User: The target is the copper resistance protein CopC from Hyphomicrobiales: MLRVFSVMVGASLLVSTALAHSSKEGTMPEDGAVLEVAPAEISILFDEAATLTRVALTHSHGDVSDETRLDAPRDATDAATLEAPDLGPGTYTVDWRALSSDGHPVNGSFSYTVTGD

The starting binder is a nanobody: QVQLVETGGGLVQPGGSLKLSCAASGSISSFYRVGWYRQAPGKQRELVATMKSDGSTNSEDSVKGRFTISRDNAKNTVYLQMNSLKPEDTAVYYCNAIYLGVSLIRYWGQGTQVTVSS

Folding the sequences together gives this model.
């Protein structure tokens, strides 16, 4: 008589859900982009609708660094586009905070460099 | 300029299935993300399912397990297989594509009506 083995497939049904916390899918400009001209707009894409609650842009050139609060759309969206200032050559670092549609706070950062030619 | 044209909508009974198609006038492999949105009467347009250029997908919780997004790059076509349809799925379904170039560009189709009613 052969004994039946119970094969327990150790697939944790919750593992992939725990790793699916990402709310940001990408940015425009791409993080680390090098541009000749400062973009008039920046964009943050989310994997589900979110509401931006704070966006700060830090411009650094030489030893000088300045932070500016950007006006963010107040509507929940899966792709948020903001007007961005032209502060000349330097590194632009964008730090942002949002609430996902289920109410979880999320945050992130990206940067781009403007050479000015 | 990219054009998106949806087909495959119609009237279906609860529990039925439909397959939506979205034909693109350009290469869909060049888009950052393609997807399907829907808008029911009196409601905001909502995301249903998306697929990024690397083939990874995401879908709204209410349609998980019932709706499947896919694509055929050779035909420049995006699909939405909709199974186990419910009256709550009644909406105009829009194809969408996102291109990331110098700026973010969204392309929308004109939509196709899906009606789930007995």
């Amino acid at each position: 008589m052969l004994r039946v083995f119970s094969v327990m497939v150790g697939a944790s049904l919750l593992v992939s859900t725990a790793l699916a916390h990402s709310s940001k899918e990408g940015t425009m400009p791409e993080d680390g982009a090098v541009l000749e001209v400062a973009p008039a707009e920046i964009s943050i894409l989310f994997d589900e609708a979110a509401t931006l609650t704070r966006v700060a842009l830090t411009h650094s050139h030489g030893d000088v660094s300045d932070e500016t609060r950007l006006d963010a759309p107040r509507d929940a969206t899966d792709a948020a586009t903001l007007e961005a200032p032209d502060l000349g050559p330097g590194t632009y670092t964008v730090d942002w905070r949002a609430l996902s549609s289920d109410g979880h706070p999320v945050n992130g950062s990206f940067s781009y460099t403007v050479t000015g030619d | 300029q990219v054009q998106l044209v949806e087909t495959g909508g119609g009237l279906v009974q609860p529990g039925g299935s439909l397959k939506l198609s979205c034909a693109a006038s350009g290469s869909i492999s060049s888009f950052y993300r393609v997807g399907w949105y829907r808008q029911a009467p009196g409601k905001q347009r909502e995301l249903v399912a998306t697929m990024k250029s690397d083939g990874s997908t995401n879908s709204e919780d209410s349609v998980k397990g019932r709706f499947t997004i896919s694509r055929d790059n050779a035909k420049n076509t995006v699909y939405l297989q909709m199974n186990s349809l419910k009256p709550e799925d009644t909406a105009v379904y829009y194809c969408n594509a996102i291109y990331l170039g110098v700026s973010l560009i969204r392309y929308w189709g004109q939509g196709t009506q899906v009606t789930v009613s007995s």

Where do they meet?

Model: The site covers target strands carrying Ser43, Leu45 and Ala79, and loops carrying the acidic Glu25, Asp47 and Asp78. The binder gathers Tyr32, Ile98, Leu100 and Leu104 around target Leu45, while its Arg33 and Arg106 form salt bridges. Numbering runs sequentially along each chain, without an antibody scheme. All structures and outcomes here are computed predictions, so real binding may differ.

User: The starting design is our first reference. Binder Leu104 rests against target Ser43 and Leu45. Rate Leu104 to Gly as a change to binding.

Model: Harmful, the prediction suggests. The variant has no reliable placement on the target. Glycine removes the side chain and adds flexibility, either of which could unsettle CDR3.

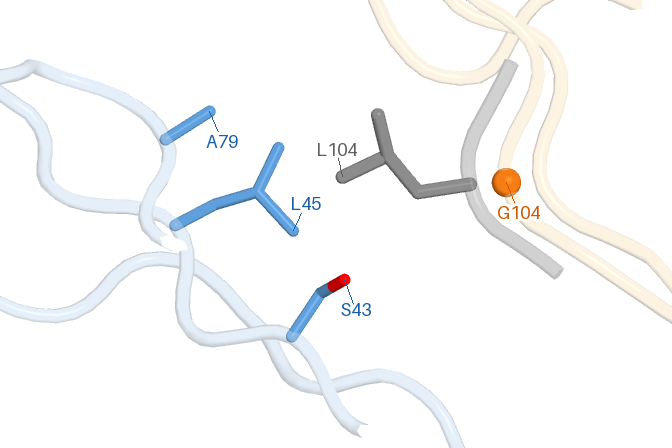
Leu104 to Gly overlaid on the reference pose, with the old side chain gray, the new residue orange, and target Ser43, Leu45 and Ala79 blue. Each close-up shows one of several predicted models, with close polar atoms joined by dashes; the discussion ignores those that don't recur across predictions.

User: Binder Leu100 touches target Leu45, and binder Arg106 pairs with target Asp78. How would Leu100 to Arg with Arg106 to Tyr change the interaction?

Model: It would be expected to weaken it. No dependable complex emerges. Losing a nonpolar contact or a salt bridge could each be responsible.

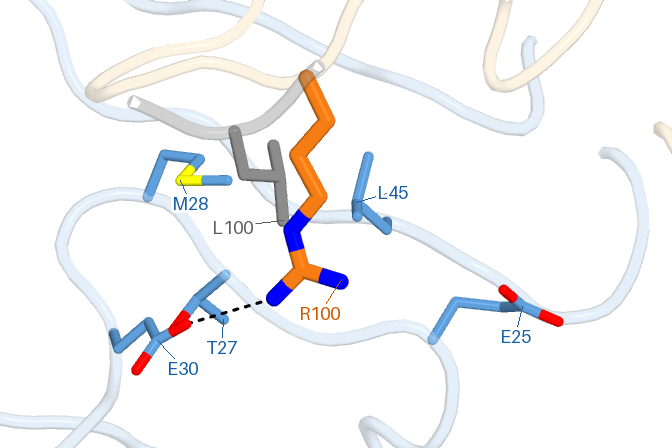
Leu100 to Arg near target Glu25, Met28 and Leu45.

User: In CDR1, Tyr32 lies against target Glu25 and Leu45 and hydrogen-bonds to the Glu25 backbone. How would you describe the impact of Tyr32 to Asn?

Model: Positive, as predicted binding goes, and this becomes the reference. Asn32 keeps only the Leu45 contact. Binder Arg33 and Leu47 gain contacts with target Leu45 and Ala49 respectively, and binder Lys52 takes over from Asn58 in bonding to the target's Asp47 backbone. Target Asp78 loses its salt bridge to binder Arg33 and its packing with binder Tyr37. The smaller residue may let the interface resettle.

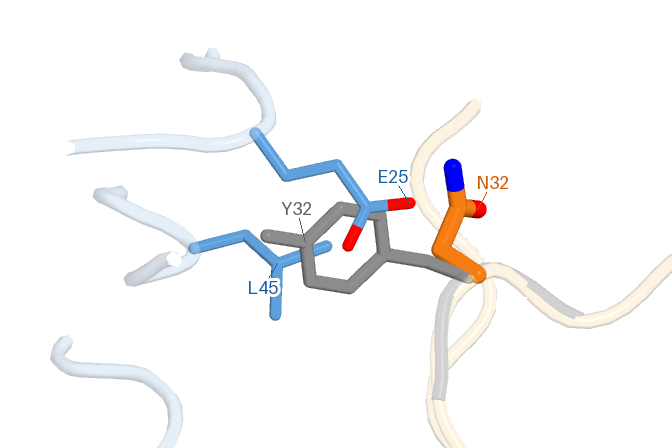
Tyr32 to Asn by target Glu25 and Leu45, with the old binder overlaid on the new pose.

User: Binder Lys52 holds target Asp47 through a salt bridge and a backbone hydrogen bond, and binder Leu104 now meets target Ser43 and Ala79. What's the outcome of Lys52 to Arg with Leu104 to Ser?

Model: A large reduction in predicted binding. The binder's position becomes uncertain, leaving no contacts to explain the drop or separate the replacements.

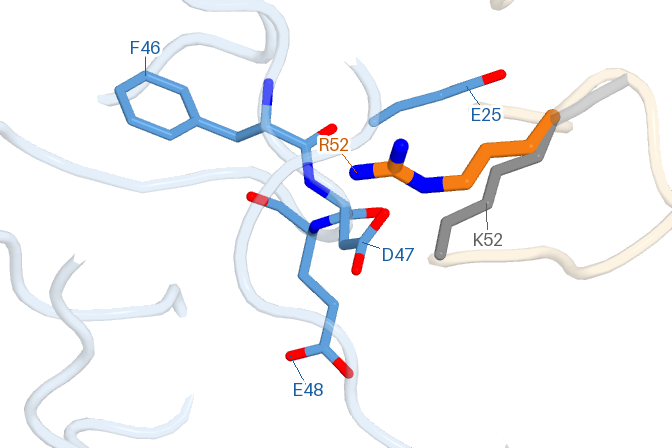
Lys52 to Arg overlaid on the reference pose near target Glu25 and Asp47.

User: Binder Lys52 pairs with target Asp47, binder Asn58 grazes target Glu48, and binder Ile98 touches target Leu45. Sort Lys52 to Arg, Asn58 to Tyr and Ile98 to Phe, together, into stronger binder, weaker binder or no change.

Model: Essentially no predicted change, so the reference stays. Arg52 keeps the backbone bond but loses the salt bridge. Tyr58 lies against target Glu48 and bonds to target Ser101, while Phe98 spans target Leu45 and Ala79. Other contacts shift too, and gains may offset losses.

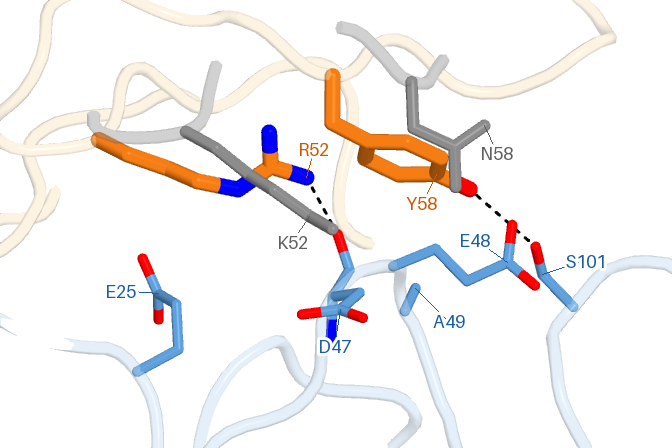
Lys52 to Arg and Asn58 to Tyr with target Asp47, Glu48 and Ser101.

User: Val102 in CDR3 only brushes target Met28. How do you rate Val102 to Leu?

Model: Most likely neutral for modelled binding, and it is not kept. Leucine also just skims Met28, apparently adding little here.

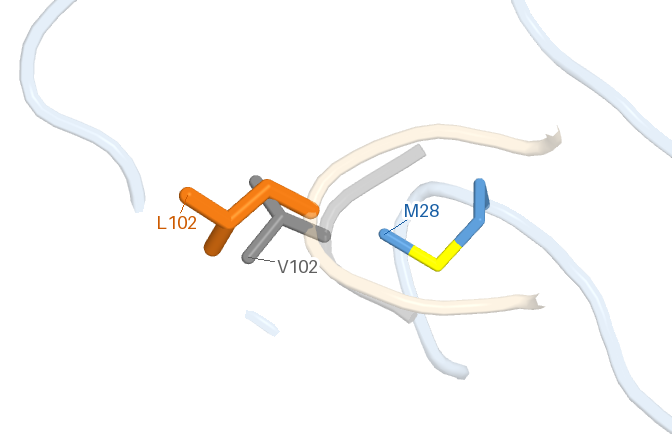
Val102 to Leu beside target Met28.

User: In CDR3, Ile98 meets target Leu45, Val102 skims target Met28, and Leu104 touches target Ser43 and Ala79. How would Ile98 to Phe, Val102 to Leu and Leu104 to Ser change the interaction?

Model: They are predicted to strengthen it, and all three enter the reference. Phe98 covers Leu45 and Ala79, Leu102 settles against Met28, and Ser104 hydrogen-bonds to Ser43 and, through its backbone, to target Glu41. Binder Tyr37 and Thr50 gain bonds to target Thr77 and Asp78 respectively. Each replacement has appeared in a trial without a gain, so their value probably depends on their neighbours.

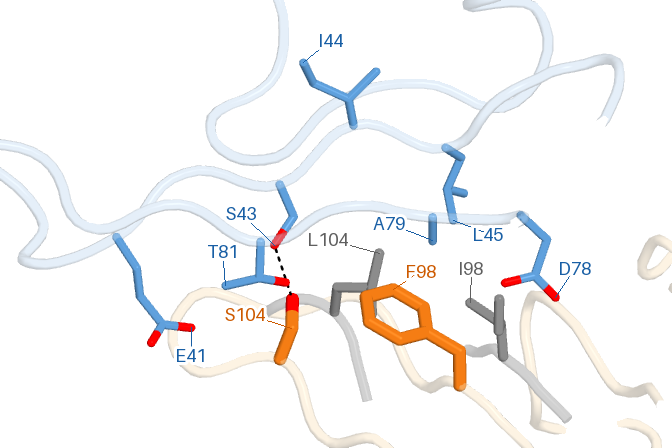
Leu104 to Ser and Ile98 to Phe with target Glu41, Ser43, Leu45 and Ala79.

User: Binder Phe98 covers target Leu45 and Ala79, and binder Gly101 lightly touches target Met28. What impact do Phe98 to Tyr and Gly101 to Ser have?

Model: A strongly negative one in the prediction. Tyr98 keeps the packing and adds hydrogen bonds to target Ser43 and Thr81, while the new serine still grazes Met28. Binder Leu100 loses touch with Ser43, but the contacts don't explain so large a drop.

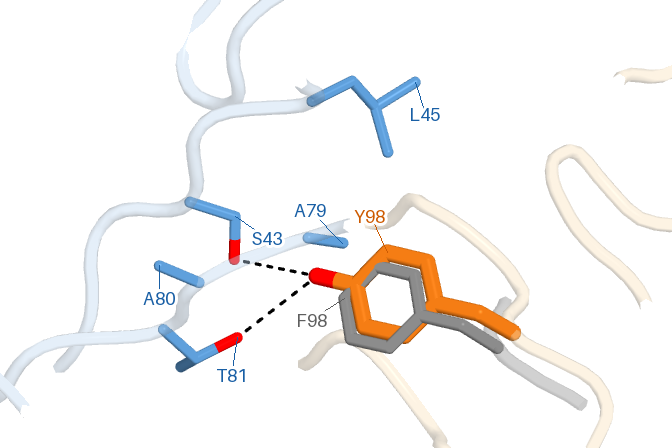
Phe98 to Tyr among target Ser43, Leu45, Ala79 and Thr81.

User: Binder Asp54 grazes target Glu25, while binder Gly101 skims target Met28 and binder Leu102 rests on it. What comes of Asp54 to Thr, Gly101 to Pro and Leu102 to Ile?

Model: A steep reduction in expected binding, with no clear docking arrangement. Proline and the beta-branched isoleucine might distort CDR3, though no replacement is isolated.

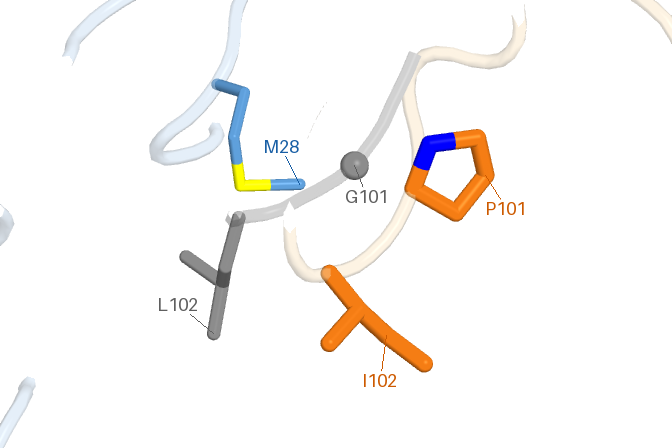
Leu102 to Ile and Gly101 to Pro by target Met28.

User: Binder Lys52 pairs with target Asp47. Binder Leu100 touches target Met28, Ser43 and Leu45, sharing Met28 with binder Leu102. Is the binder stronger, weaker or unchanged with Lys52 to Arg, Leu100 to Tyr and Leu102 to Gly?

Model: Much weaker, by prediction, and it cannot be placed reliably. Changing both leucines plausibly disrupts the nonpolar cover over Met28.

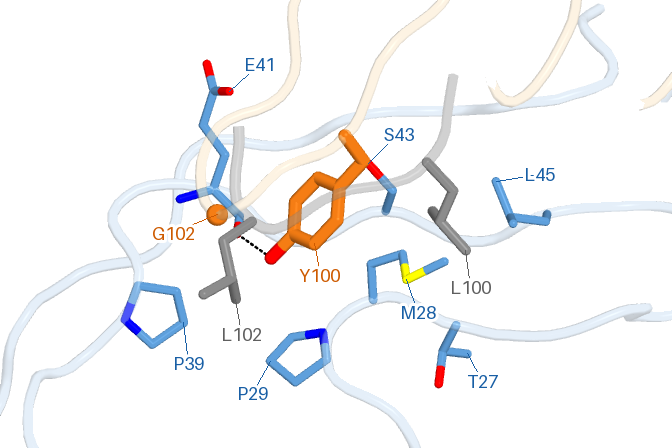
Leu100 to Tyr and Leu102 to Gly with target Met28, Ser43 and Leu45.

User: Binder Arg33 forms a salt bridge with target Glu25, bonds to the target's Phe46 backbone and touches its Leu45 and Asp78. Binder Leu102 sits on target Met28. Rate Arg33 to Gln with Leu102 to Arg.

Model: Very harmful to computed binding. No trustworthy pose results. Glutamine cannot keep the salt bridge, and arginine brings charge to a nonpolar contact, so either could be responsible.

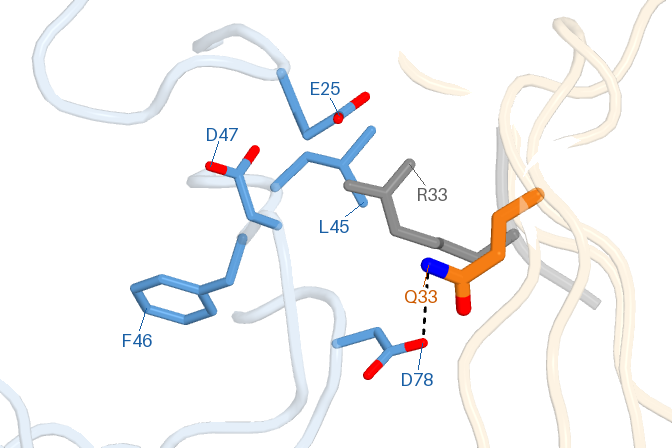
Arg33 to Gln near target Glu25, Phe46 and Asp78.

User: How would Leu100 to Tyr alone change the interaction, given that leucine's contacts with target Met28, Ser43 and Leu45?

Model: It would weaken it greatly, according to the prediction. The complex is left uncertain, possibly because the rigid ring is too large for the space leucine fills.

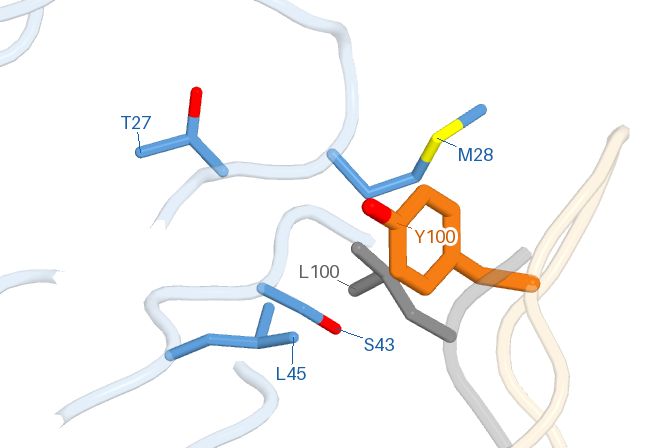
Leu100 to Tyr with target Thr27, Met28, Ser43 and Leu45.

User: Binder Ser104 hydrogen-bonds to target Glu41 and Ser43. How would you describe the impact of Ser104 to Arg?

Model: Sharply negative for predicted binding, with no settled pose. Although Glu41 offers an opposite charge, a long arginine may prevent the close approach that serine makes to this strand.

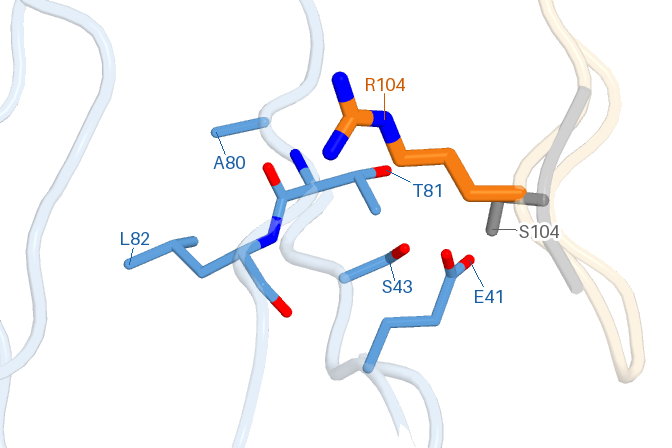
Ser104 to Arg overlaid on the reference pose near target Glu41, Ser43 and Thr81.

User: Binder Thr50 bonds to target Asp78, binder Leu100 meets target Met28, Ser43 and Leu45, and binder Gly101 brushes Met28. What's the outcome of Thr50 to Val, Leu100 to Glu and Gly101 to Arg?

Model: A large computed reduction in binding. The new contacts are unresolved. Valine lacks threonine's hydroxyl, and two charges arrive at a mostly nonpolar patch, any of which may contribute.

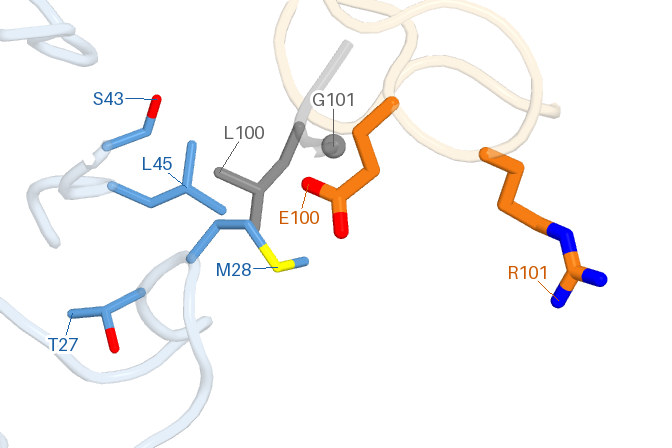
Leu100 to Glu and Gly101 to Arg overlaid on the reference pose by target Met28 and Leu45.

User: Take binder Leu100 again, against target Met28, Ser43 and Leu45. Sort Leu100 to Asn as stronger, weaker or unchanged.

Model: A far weaker binder is predicted, without a convincing pose. Asparagine is close to leucine in size but polar, which suggests that this position needs hydrophobic character as well as fit.

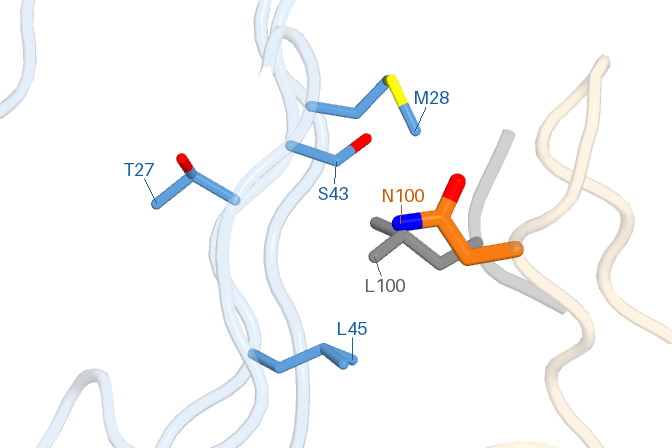
Leu100 to Asn overlaid on the reference pose by target Met28, Ser43 and Leu45.

User: Thr50 in CDR2 both touches and hydrogen-bonds to target Asp78. Rate Thr50 to Arg.

Model: Harmful, going by the prediction. Arg50 bonds to the backbone of target Asp47 instead of pairing with Asp78, and binder Glu60 gains a bond to target Ser101. These apparently fail to make up for threonine's short link to Asp78.

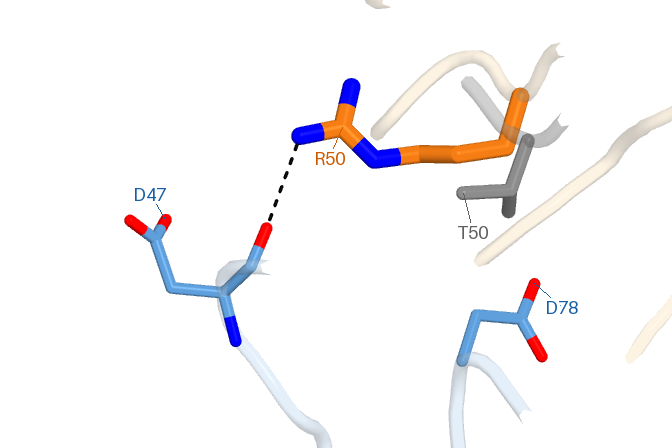
Thr50 to Arg with target Asp47 and Asp78.

User: Binder Asn58 now touches target Glu48 and bonds to the target's Ala49 backbone, while binder Ile105 has no lasting contact. How would Asn58 to Tyr with Ile105 to Ala change the interaction?

Model: It would be expected to strengthen it, and both join the reference. Tyr58 lies across Glu48 and Ala49 and hydrogen-bonds to target Ser101, while Ala105 also makes no stable contact. The ring's reach is a plausible reason, but an indirect effect of alanine on CDR3 cannot be excluded.

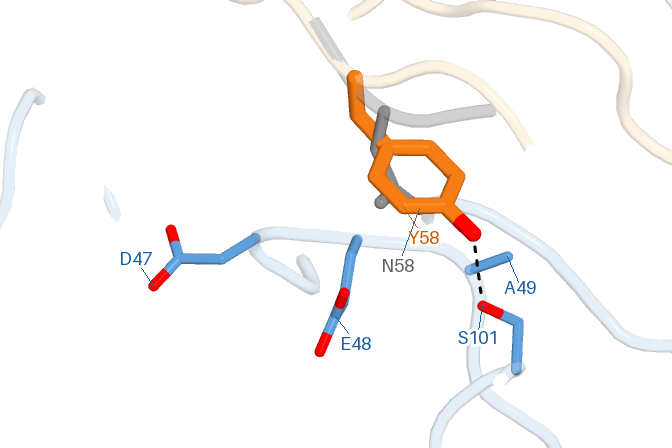
Asn58 to Tyr with target Glu48, Ala49 and Ser101.

User: Binder Arg33 engages target Glu25, Leu45, Phe46 and Asp78, binder Asp54 has no consistent partner, and binder Leu100 touches target Thr27, Met28, Ser43 and Leu45. Describe the impact of Arg33 to Lys, Asp54 to Gly and Leu100 to Phe.

Model: Strongly negative, as modelled, with the binder's placement in doubt. Lysine keeps the charge but lacks arginine's broad hydrogen-bonding group, and phenylalanine may crowd leucine's space. Their shares cannot be separated from glycine's.

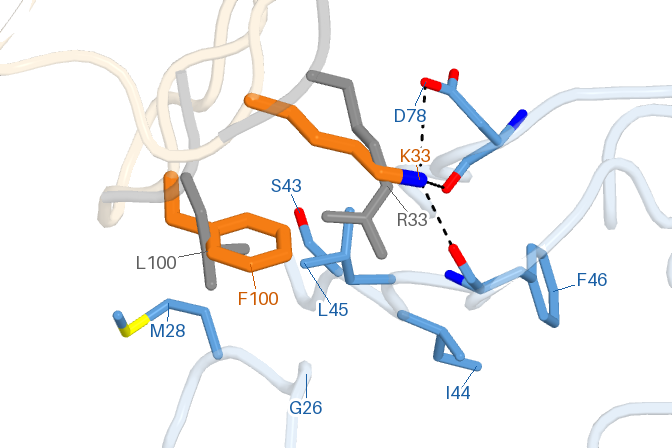
Arg33 to Lys and Leu100 to Phe near target Met28, Leu45, Phe46 and Asp78.

User: Binder Ile28 has no regular contact, and binder Leu100 occupies that same patch. Binder Arg106 pairs with target Asp78 and bonds to the target's Thr77 and Ala79 backbone. What results from Ile28 to Leu, Leu100 to Phe and Arg106 to Asp?

Model: A major reduction in predicted binding, with no well-defined complex. Asp106 would probably repel Asp78, and the ring at position 100 may add to the damage.

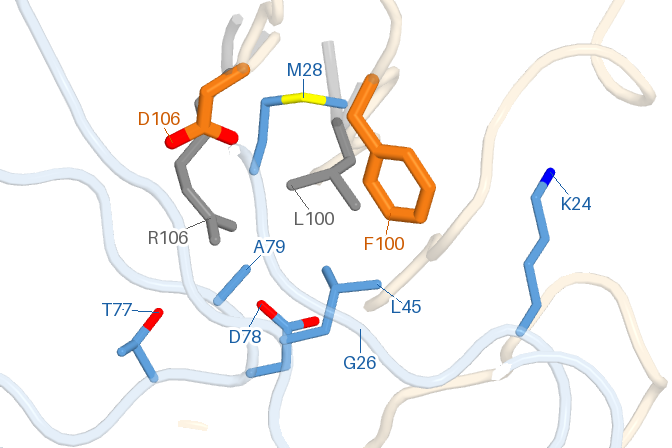
Leu100 to Phe and Arg106 to Asp overlaid on the reference pose near target Met28, Leu45 and Asp78.

User: Which design comes out best overall?

Model: The one carrying Tyr32 to Asn, Asn58 to Tyr, Ile98 to Phe, Val102 to Leu, Leu104 to Ser and Ile105 to Ala, which is predicted to bind far better than the start, with a confidently modelled interface: QVQLVETGGGLVQPGGSLKLSCAASGSISSFNRVGWYRQAPGKQRELVATMKSDGSTYSEDSVKGRFTISRDNAKNTVYLQMNSLKPEDTAVYYCNAFYLGLSSARYWGQGTQVTVSS

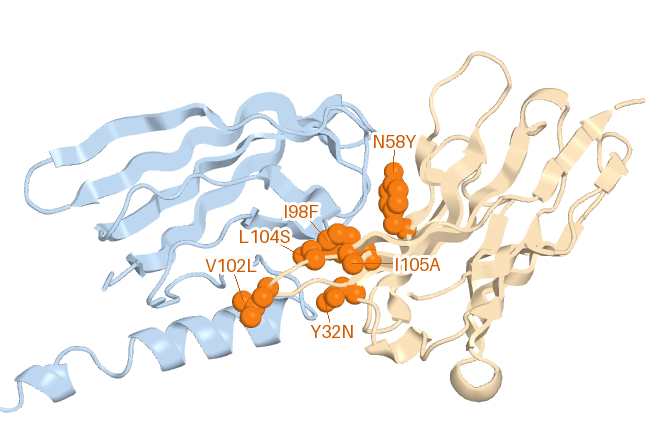
The final complex, with the target pale blue, the binder pale orange and the changed side chains as orange spheres.

User: What does this target want from a binder?

Model: The predictions favor a nonpolar centre, with binder Phe98 over target Leu45 and Ala79, binder Leu100 between target Met28 and Leu45, and binder Leu102 on Met28. Around it, the binder's positive Arg33, Lys52 and Arg106 meet target Glu25, Asp47 and Asp78 respectively. The binder's hydroxyl-bearing Tyr37, Thr50, Tyr58 and Ser104 add hydrogen bonds, and its position 32 does better with asparagine than tyrosine.

Single replacements in the binder argue against tyrosine or asparagine at 100, glycine or arginine at 104, and arginine at 50, even with an acidic partner nearby. Combined trials caution, less directly, against replacing Arg33, Arg106 or Gly101. The predictions also favor judging neighbouring CDR3 replacements together, since one that adds nothing alone can belong to a better combination.